Shaping an antibody Fv against an HTH Mu-type domain

The target is an HTH Mu-type domain-containing protein from Pseudomonadota: MPAPVREALAQRELTAAYESRPDYQRNDYLGWIAAAKLEVTRAKRLAQMLDELARGDVYMNMIWRRRVPVR

The starting Fv, numbered sequentially along each chain, is: VH: QVQLQESGPGLVKPSQTLSLTCSFSGFSSFDELLGVGWIRQPSGKGLEWLAHIRDDDDKKYNPSLKSRLTISKDTSKNQVSLKITSVTAADTAVYFCAHQIPPTGAFGYWGQGTLVTVSS VL: DIQMTQSTSSLSASVGDRVTITCRASQSISKYLNWYQQKPGKAVKLLIYYASYLLSGVPSRFSGSGSGTDYTLTISSLQQEDFATYFCQQGYSLPLTFGQGTKLEIK

Folding the sequences together gives this model.
Amino acid sequence: MPAPVREALAQRELTAAYESRPDYQRNDYLGWIAAAKLEVTRAKRLAQMLDELARGDVYMNMIWRRRVPVR
Amino acid sequence: QVQLQESGPGLVKPSQTLSLTCSFSGFSSFDELLGVGWIRQPSGKGLEWLAHIRDDDDKKYNPSLKSRLTISKDTSKNQVSLKITSVTAADTAVYFCAHQIPPTGAFGYWGQGTLVTVSS
Amino acid sequence: DIQMTQSTSSLSASVGDRVTITCRASQSISKYLNWYQQKPGKAVKLLIYYASYLLSGVPSRFSGSGSGTDYTLTISSLQQEDFATYFCQQGYSLPLTFGQGTKLEIK
């Protein structure tokens, strides 16, 4: 994990939220942020991941529900 | 709620340029730049991906049509446009725009489609 | 290009049946496999992404599985509203490609 991403997660208190996501989402977020050619685009993708983690129910603009056993 | 809607001419004559517009709403300001793709479906046939444009203005085209396709976006209007030059009867189809999710390559939310008929 | 093959173009089934639709890729797509439902006069609807994850609002009777080249969509107890055409699509490499579709019809 790149240091700027790790620091941004810690600053927003979203490290646990990120770690609770499925492996494919975590890998896809990091790859997506790193693939940006422009720094403004990279910053925007990082901000979007943080906002989606803060909401909890969104992945890449899709409503996503965590798979949790029935209570 | 995320919504996409296609707008097109309905009828186009052979050799002309087909112009399509996708209008979208219900995204937050940070959501609108992930990606928009165009997919078409000839009557009674399968789906064909044509092009997509992403948040960093990265444009990709289906190689089978690449020389005829132009995709562009207008973020101030929440619109994505597709042009197809030199149309023939083979371009008659229902045209869809859809929100693309870059890492999975999935198309999350689709418009209802617009029929374009190429006929003299 | 990666070809996606749905070997069955049409299936007849009754309400309550368990239905399985298959999709095969010409090379491994590492679970970047998405399933769509299409009904006449309606927008195409994403059901499942990344082989097995249901989009929010999709009924739990739908499930997906598979890896490598072979993928399946299963409807555990078919409902009236499930009669539609189902497409698979690979998101692994460009050009993005779809299967030809499997039409699910009333028996």

Every structure and outcome here is computed, and none has been confirmed by experiment.

Should heavy Pro103→Val + light Tyr53→Gly count as a gain in binding? No, predicted binding is about the same. Heavy 103 moves from target Asp28 to Trp32, while removing the light-chain ring gives up most of its packing against target Pro22 and Tyr24. Gains and losses may cancel. The starting design remains the parent, the best design so far, on which each round builds.

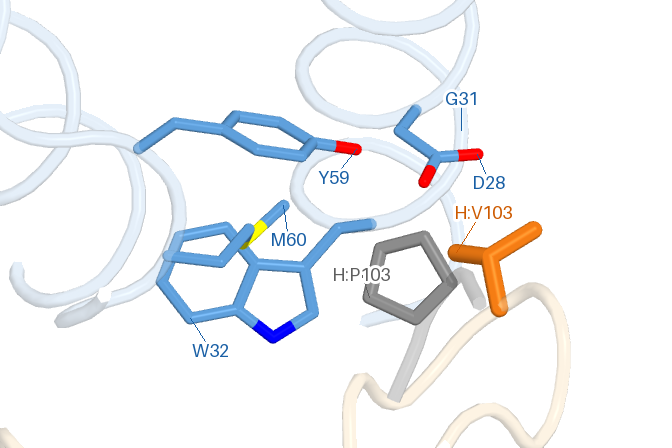
Heavy Pro103→Val near target Asp28 and Trp32, with the old side chain gray, the new one orange and target residues blue. Dashes in these pictures mark polar contacts in a single prediction; the discussion ignores those that don't recur across predictions.

Before we order heavy Phe27→Gly + heavy Leu34→Arg, does it hurt binding? Yes, predicted binding suffers. In the parent, heavy Phe27 rests on target Asn61, and heavy Leu34 on target Trp32 and Met60. The variant cannot be placed reliably. A charge probably suits that hydrophobic patch poorly, though the missing ring may also matter.

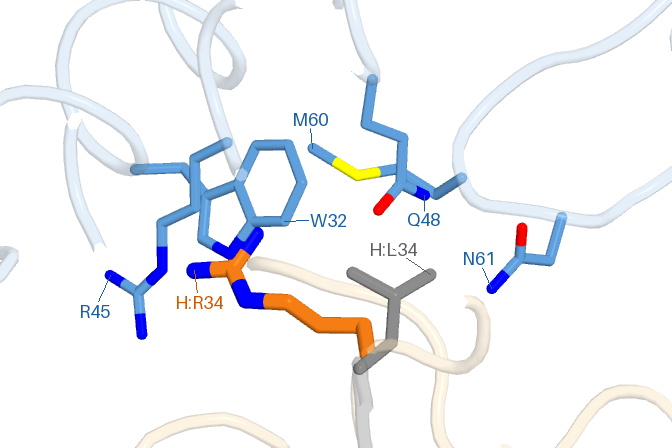
Heavy Leu34→Arg, laid onto the parent's pose, near target Trp32 and Met60.

Is heavy Asp31→Gln + heavy Thr104→Arg a neutral change? No, it is predicted to be beneficial, and both substitutions carry forward. Heavy Thr104 only grazes target Asp28 and Tyr59, whereas the longer, positive arginine forms a salt bridge with that aspartate. Heavy 31 loses a faint touch on target Gln48. The bridge is a plausible explanation, but this round cannot separate the two substitutions.

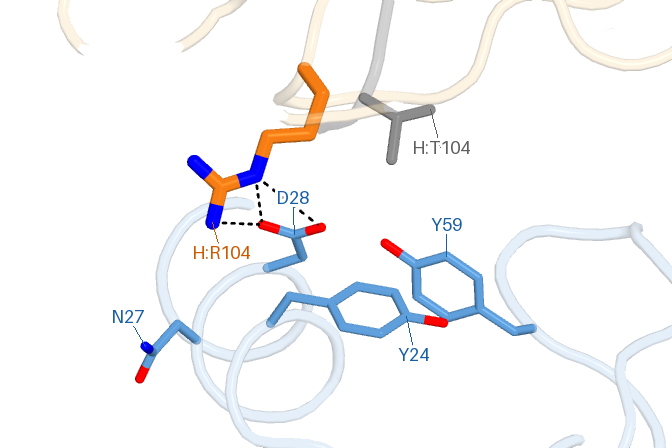
Heavy Thr104→Arg near target Tyr24, Asp28 and Tyr59.

Does heavy Arg54→Asp + light Leu55→Ile outperform the parent? Yes, in the prediction, and it becomes the new parent. Heavy Arg54 has no steady partner, but aspartate pairs with target Arg45, and nearby heavy Asp56 gains hydrogen bonds to target Thr41 and the Lys37 backbone. An acidic loop seems to suit this basic patch. Light 55 stays against target Met62, while light Tyr49 loses its hydrogen bond to target Tyr24.

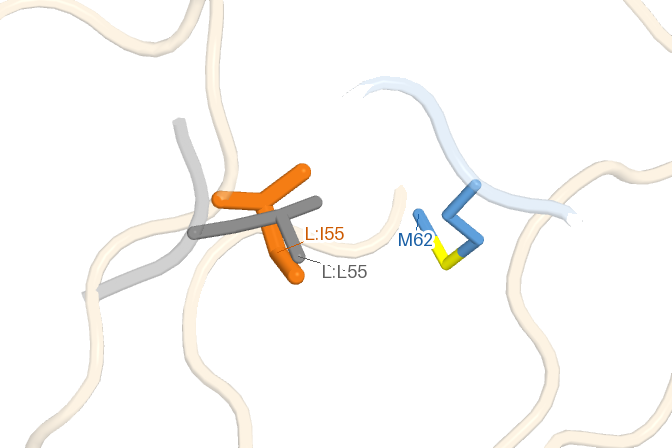
Light Leu55→Ile beside target Met62.

Should we call heavy Ala106→Leu + heavy Gly108→Glu a gain-of-binding variant? No, it is modelled as neutral, and the parent stays. Both larger side chains pack against target Met62, but heavy Asp58 loses a salt bridge to target Lys37, and heavy His99 a hydrogen bond to the target Met60 backbone. The added packing may simply offset those losses.

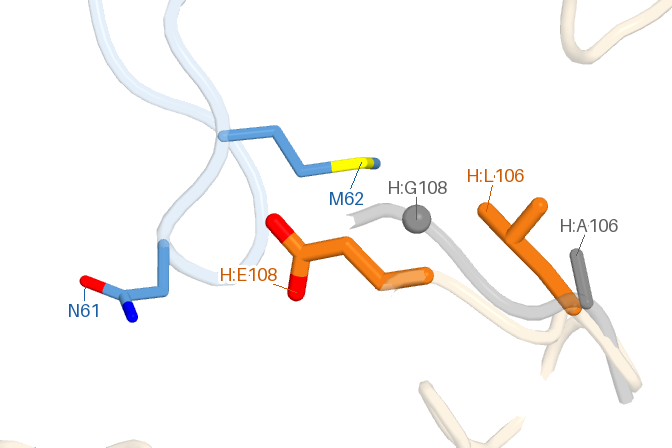
Heavy Ala106→Leu + heavy Gly108→Glu near target Asn61 and Met62.

Would heavy Lys60→Ser + heavy Gly108→Glu hurt binding? Yes, computed binding weakens. Heavy 60 has no steady target contact in either form. The glutamate again reaches target Met62, while heavy His99 loses its hold on target Met60 and Met62, and heavy Pro103 leaves target Met60. Those losses may outweigh new contacts elsewhere.

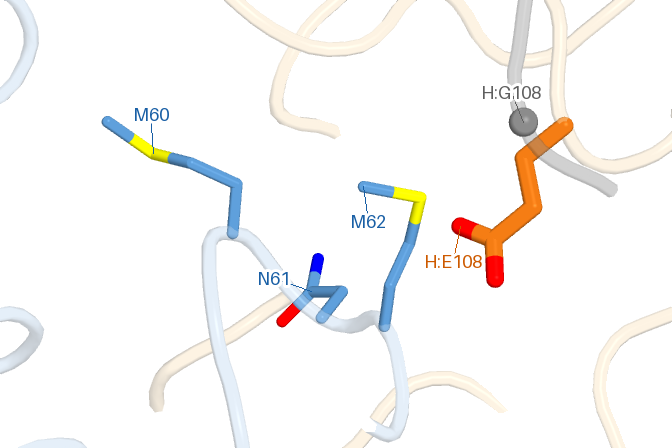
Heavy Gly108→Glu near target Met60, Asn61 and Met62.

Is heavy Leu34→Tyr + heavy Asp55→Glu neutral for binding? No, it is predicted to be strongly detrimental. The leucine lies against target Trp32, Met60 and Asn61, with a backbone hydrogen bond to the last. Tyrosine keeps only the packing on that asparagine, suggesting its ring is too bulky. Heavy Glu55 retains the bridge to target Arg45 and adds contact with Thr41, but could still share the blame.

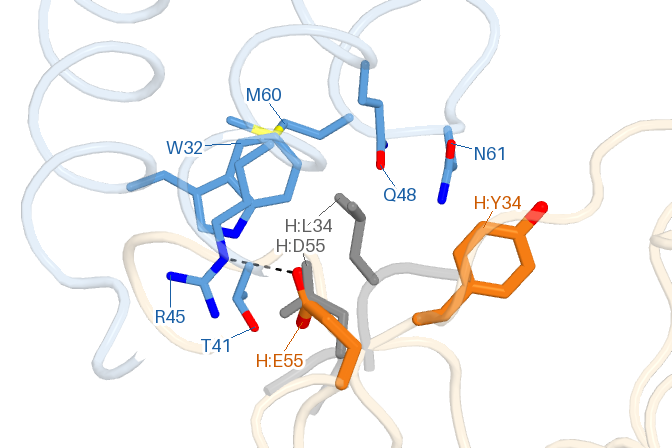
Heavy Leu34→Tyr + heavy Asp55→Glu near target Trp32, Arg45 and Asn61.

Does heavy Gln31→Asp + light Ile55→Phe bind better than the parent? No, it is expected to underperform badly. Heavy 31 remains marginal, brushing target Asn61 instead of Gln48, and the phenylalanine still meets target Met62, so direct contacts explain little. Elsewhere, heavy Glu32 loses its bridge to target Lys44, and hydrogen bonds to the target backbone at Met60 and Ile63 disappear, perhaps because the fit shifts.

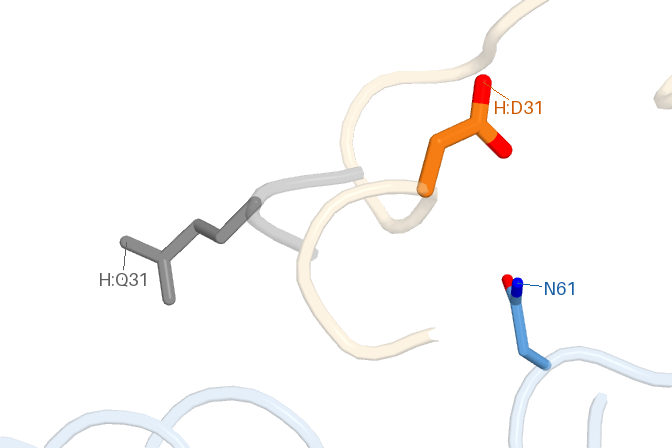
Heavy Gln31→Asp near target Asn61, with the parent laid onto the new pose.

Does heavy Leu34→Asp + heavy Asp56→Arg gain binding? No, predicted binding falls sharply, and no dependable pose emerges. One substitution puts a charge where leucine meets target Trp32 and Met60. The other replaces a hydrogen-bonding acid with a positive group beside target Lys37. Either mismatch could be costly.

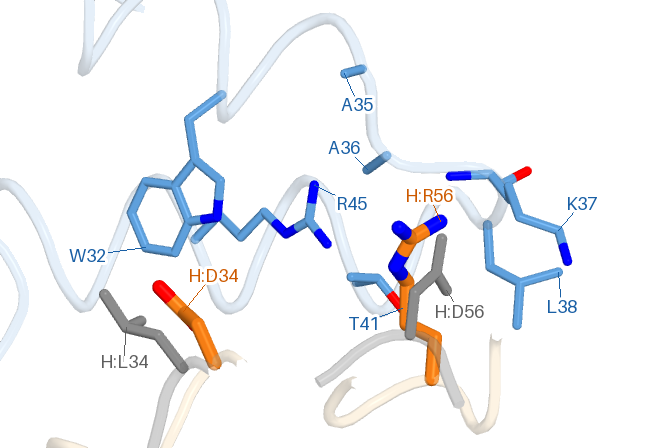
Heavy Leu34→Asp + heavy Asp56→Arg, laid onto the parent's pose, near target Trp32, Lys37 and Thr41.

Before light Tyr53→Arg + light Ile55→Trp goes on the order sheet, does it harm binding? Yes, modelled binding suffers greatly. Light 53 loses its packing on target Tyr24, light 55 loses target Met62, and neither replacement finds a steady partner. Heavy His99 and Pro103 also let go of target Met60. Tryptophan may be too large for the space isoleucine fills.

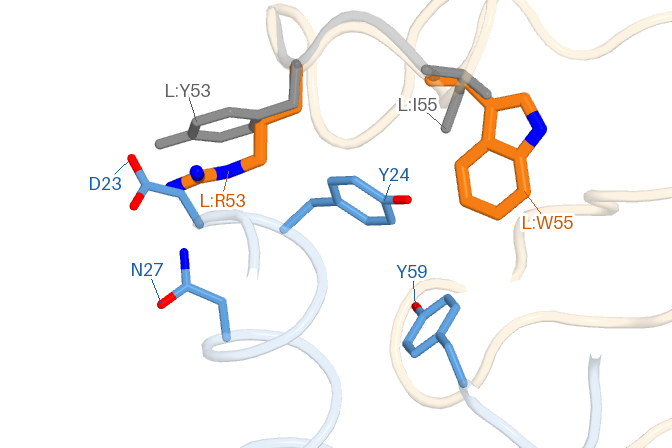
Light Tyr53→Arg + light Ile55→Trp near target Tyr24 and Tyr59, with the parent laid onto the new pose.

Is heavy Arg104→Gln + light Lys31→Asn neutral? No, the prediction makes it detrimental. Glutamine offers target Asp28 a hydrogen bond in place of arginine's packing and salt bridge, while light 31 has no steady contact before or after. This suggests, without isolating it, that the positive charge at heavy 104 matters.

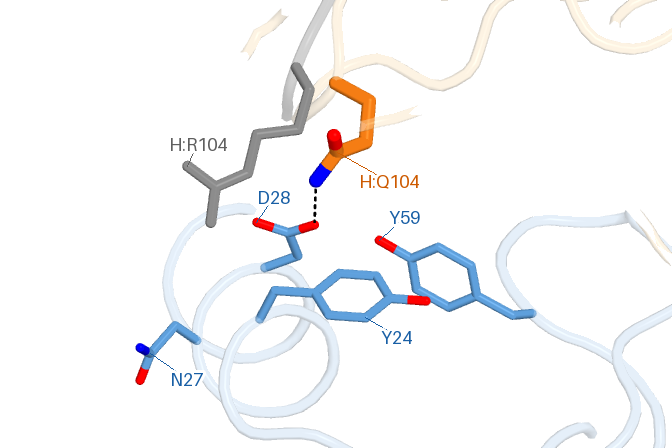
Heavy Arg104→Gln near target Tyr24 and Asp28.

Does heavy Gln31→Asp + heavy Asp55→Glu + heavy Pro103→Phe outperform the parent? No, its computed binding is far weaker. The proline sits on target Asp28 and Met60, whereas phenylalanine settles on target Gly31, possibly reshaping the loop. Heavy 55 keeps its bridge to target Arg45, and heavy 31 loses only a faint contact. Both acidic substitutions have appeared in other large losses, so we cannot blame the ring alone.

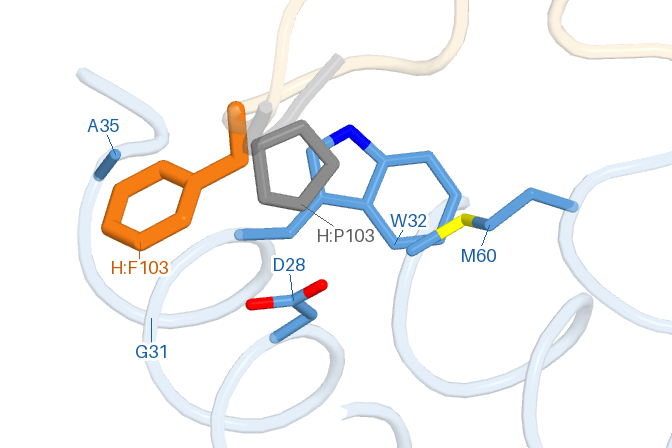
Heavy Pro103→Phe near target Asp28, Gly31 and Met60.

Should heavy Leu34→Ile + heavy Asp54→Arg be considered a gain? No, predicted binding is about level, and the parent stays. Isoleucine preserves leucine's contacts with target Trp32, Met60 and Asn61, as its similar size and hydrophobicity would suggest. Restoring arginine removes heavy 54's bridge to target Arg45, and heavy Asp56 loses contacts with target Lys37 and Thr41. The contacts do not explain why this costs so little.

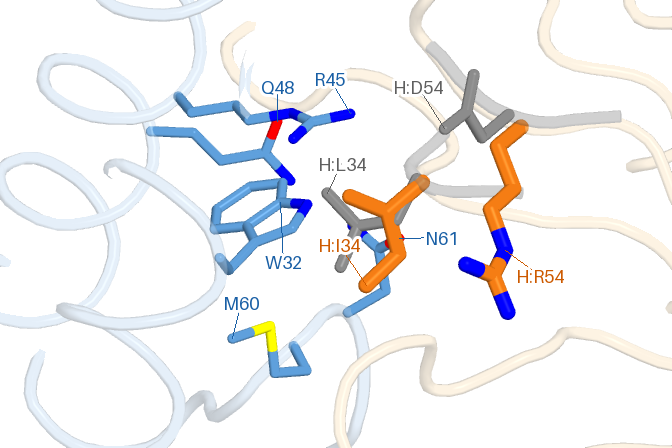
Heavy Leu34→Ile + heavy Asp54→Arg near target Trp32, Arg45 and Met60.

Would heavy Gln100→Tyr + heavy Ala106→Leu + heavy Gly108→Glu hurt binding? No, it is predicted to help, and all three carry forward. Heavy Leu106 and Glu108 again pack against target Met62. That pair was neutral on this same parent, so the tyrosine makes the difference in their company. Yet heavy 100 has no steady target contact in either form. It may support the loop's shape.

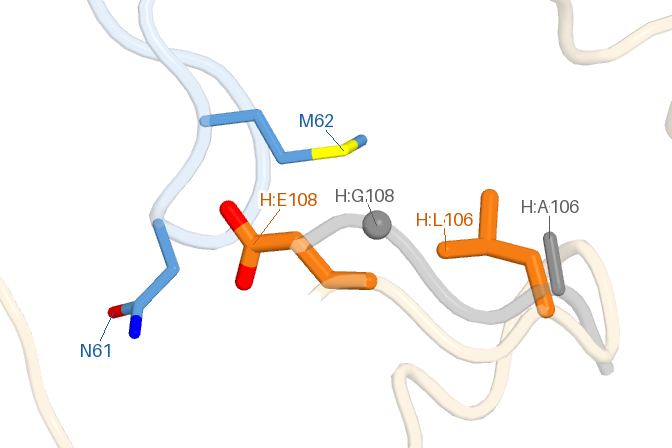
Heavy Ala106→Leu + heavy Gly108→Glu beside target Asn61 and Met62.

Is heavy Phe27→Asn + heavy Arg104→Tyr a neutral change? No, it is modelled as highly detrimental. The tyrosine packs against target Tyr24 and Tyr59 and hydrogen-bonds to the former, but the salt bridge to target Asp28 is gone. Heavy 27 also loses a slight touch on target Asn61. Aromatic contact may be a poor exchange for charge pairing, though the phenylalanine could matter to the antibody's own fold.

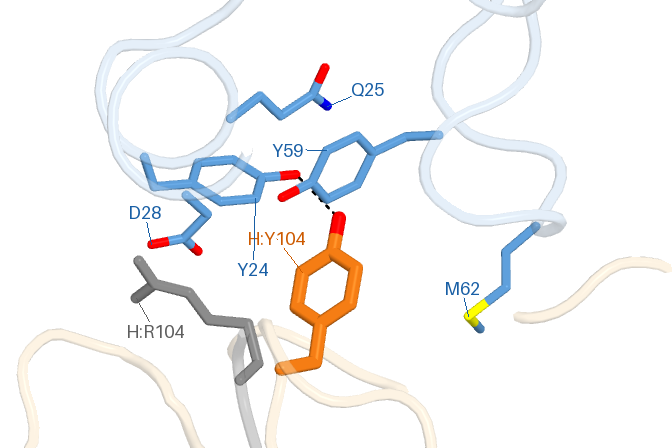
Heavy Arg104→Tyr near target Tyr24, Asp28 and Tyr59.

Does heavy Lys60→Ser + heavy Gly105→Asn outperform the parent? Yes, it is predicted to bind better, and both are kept. Neither position steadily touches the target before or after, and heavy His99 loses its packing on target Asn61, so contacts offer no explanation. The same serine appeared in a losing round, which suggests that the asparagine or the changed surroundings matter.

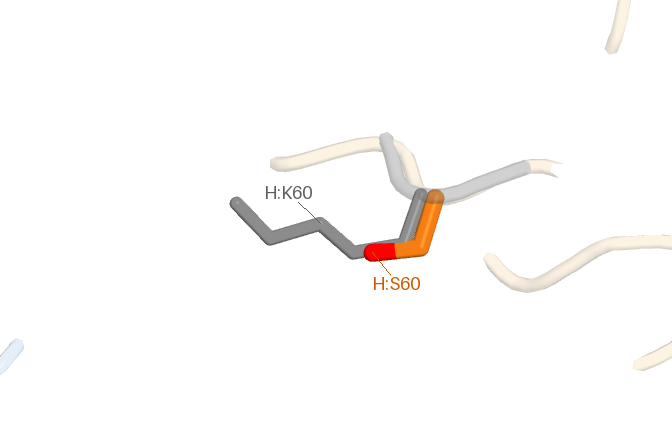
Heavy Lys60→Ser, with no target residue close enough to draw.

That round gives the best design overall, with a confidently modelled interface and far better predicted binding than the start. It carries heavy Gln31, Asp54, Ser60, Tyr100, Arg104, Asn105, Leu106 and Glu108, plus light Ile55.

Its sequence is: VH: QVQLQESGPGLVKPSQTLSLTCSFSGFSSFQELLGVGWIRQPSGKGLEWLAHIDDDDDKSYNPSLKSRLTISKDTSKNQVSLKITSVTAADTAVYFCAHYIPPRNLFEYWGQGTLVTVSS VL: DIQMTQSTSSLSASVGDRVTITCRASQSISKYLNWYQQKPGKAVKLLIYYASYLISGVPSRFSGSGSGTDYTLTISSLQQEDFATYFCQQGYSLPLTFGQGTKLEIK

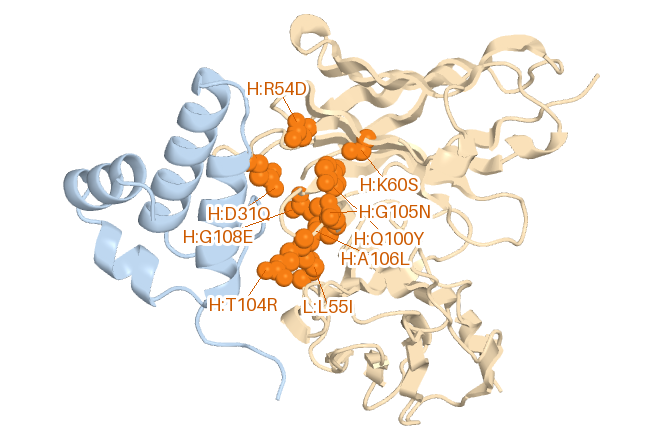
The final complex, with the target pale blue, the binder pale orange and side chains that differ from the start as orange spheres.

So what does this target want? The predictions favor a medium-sized aliphatic side chain, leucine or isoleucine, at heavy 34 against target Trp32 and Met60, with heavy Ile101, Pro102 and Pro103 sharing that patch. They favor matching charges on either side: heavy Arg104 for target Asp28, and aspartates at heavy 54 to 56 for target Arg45, Thr41 and Lys37, although the one at heavy 54 appears dispensable. Light Tyr49, Tyr50 and Tyr53 surround target Tyr24. Heavy Leu106 and Glu108 cover target Met62, with a gain seen once heavy Tyr100 joins them.

The predictions disfavor variants with charged or aromatic residues at heavy 34, large rings at heavy 103 or light 55, glutamate at heavy 55, arginine at heavy 56 or light 53, or an uncharged replacement for heavy Arg104. Each was tried alongside other substitutions, so each warning is an inference.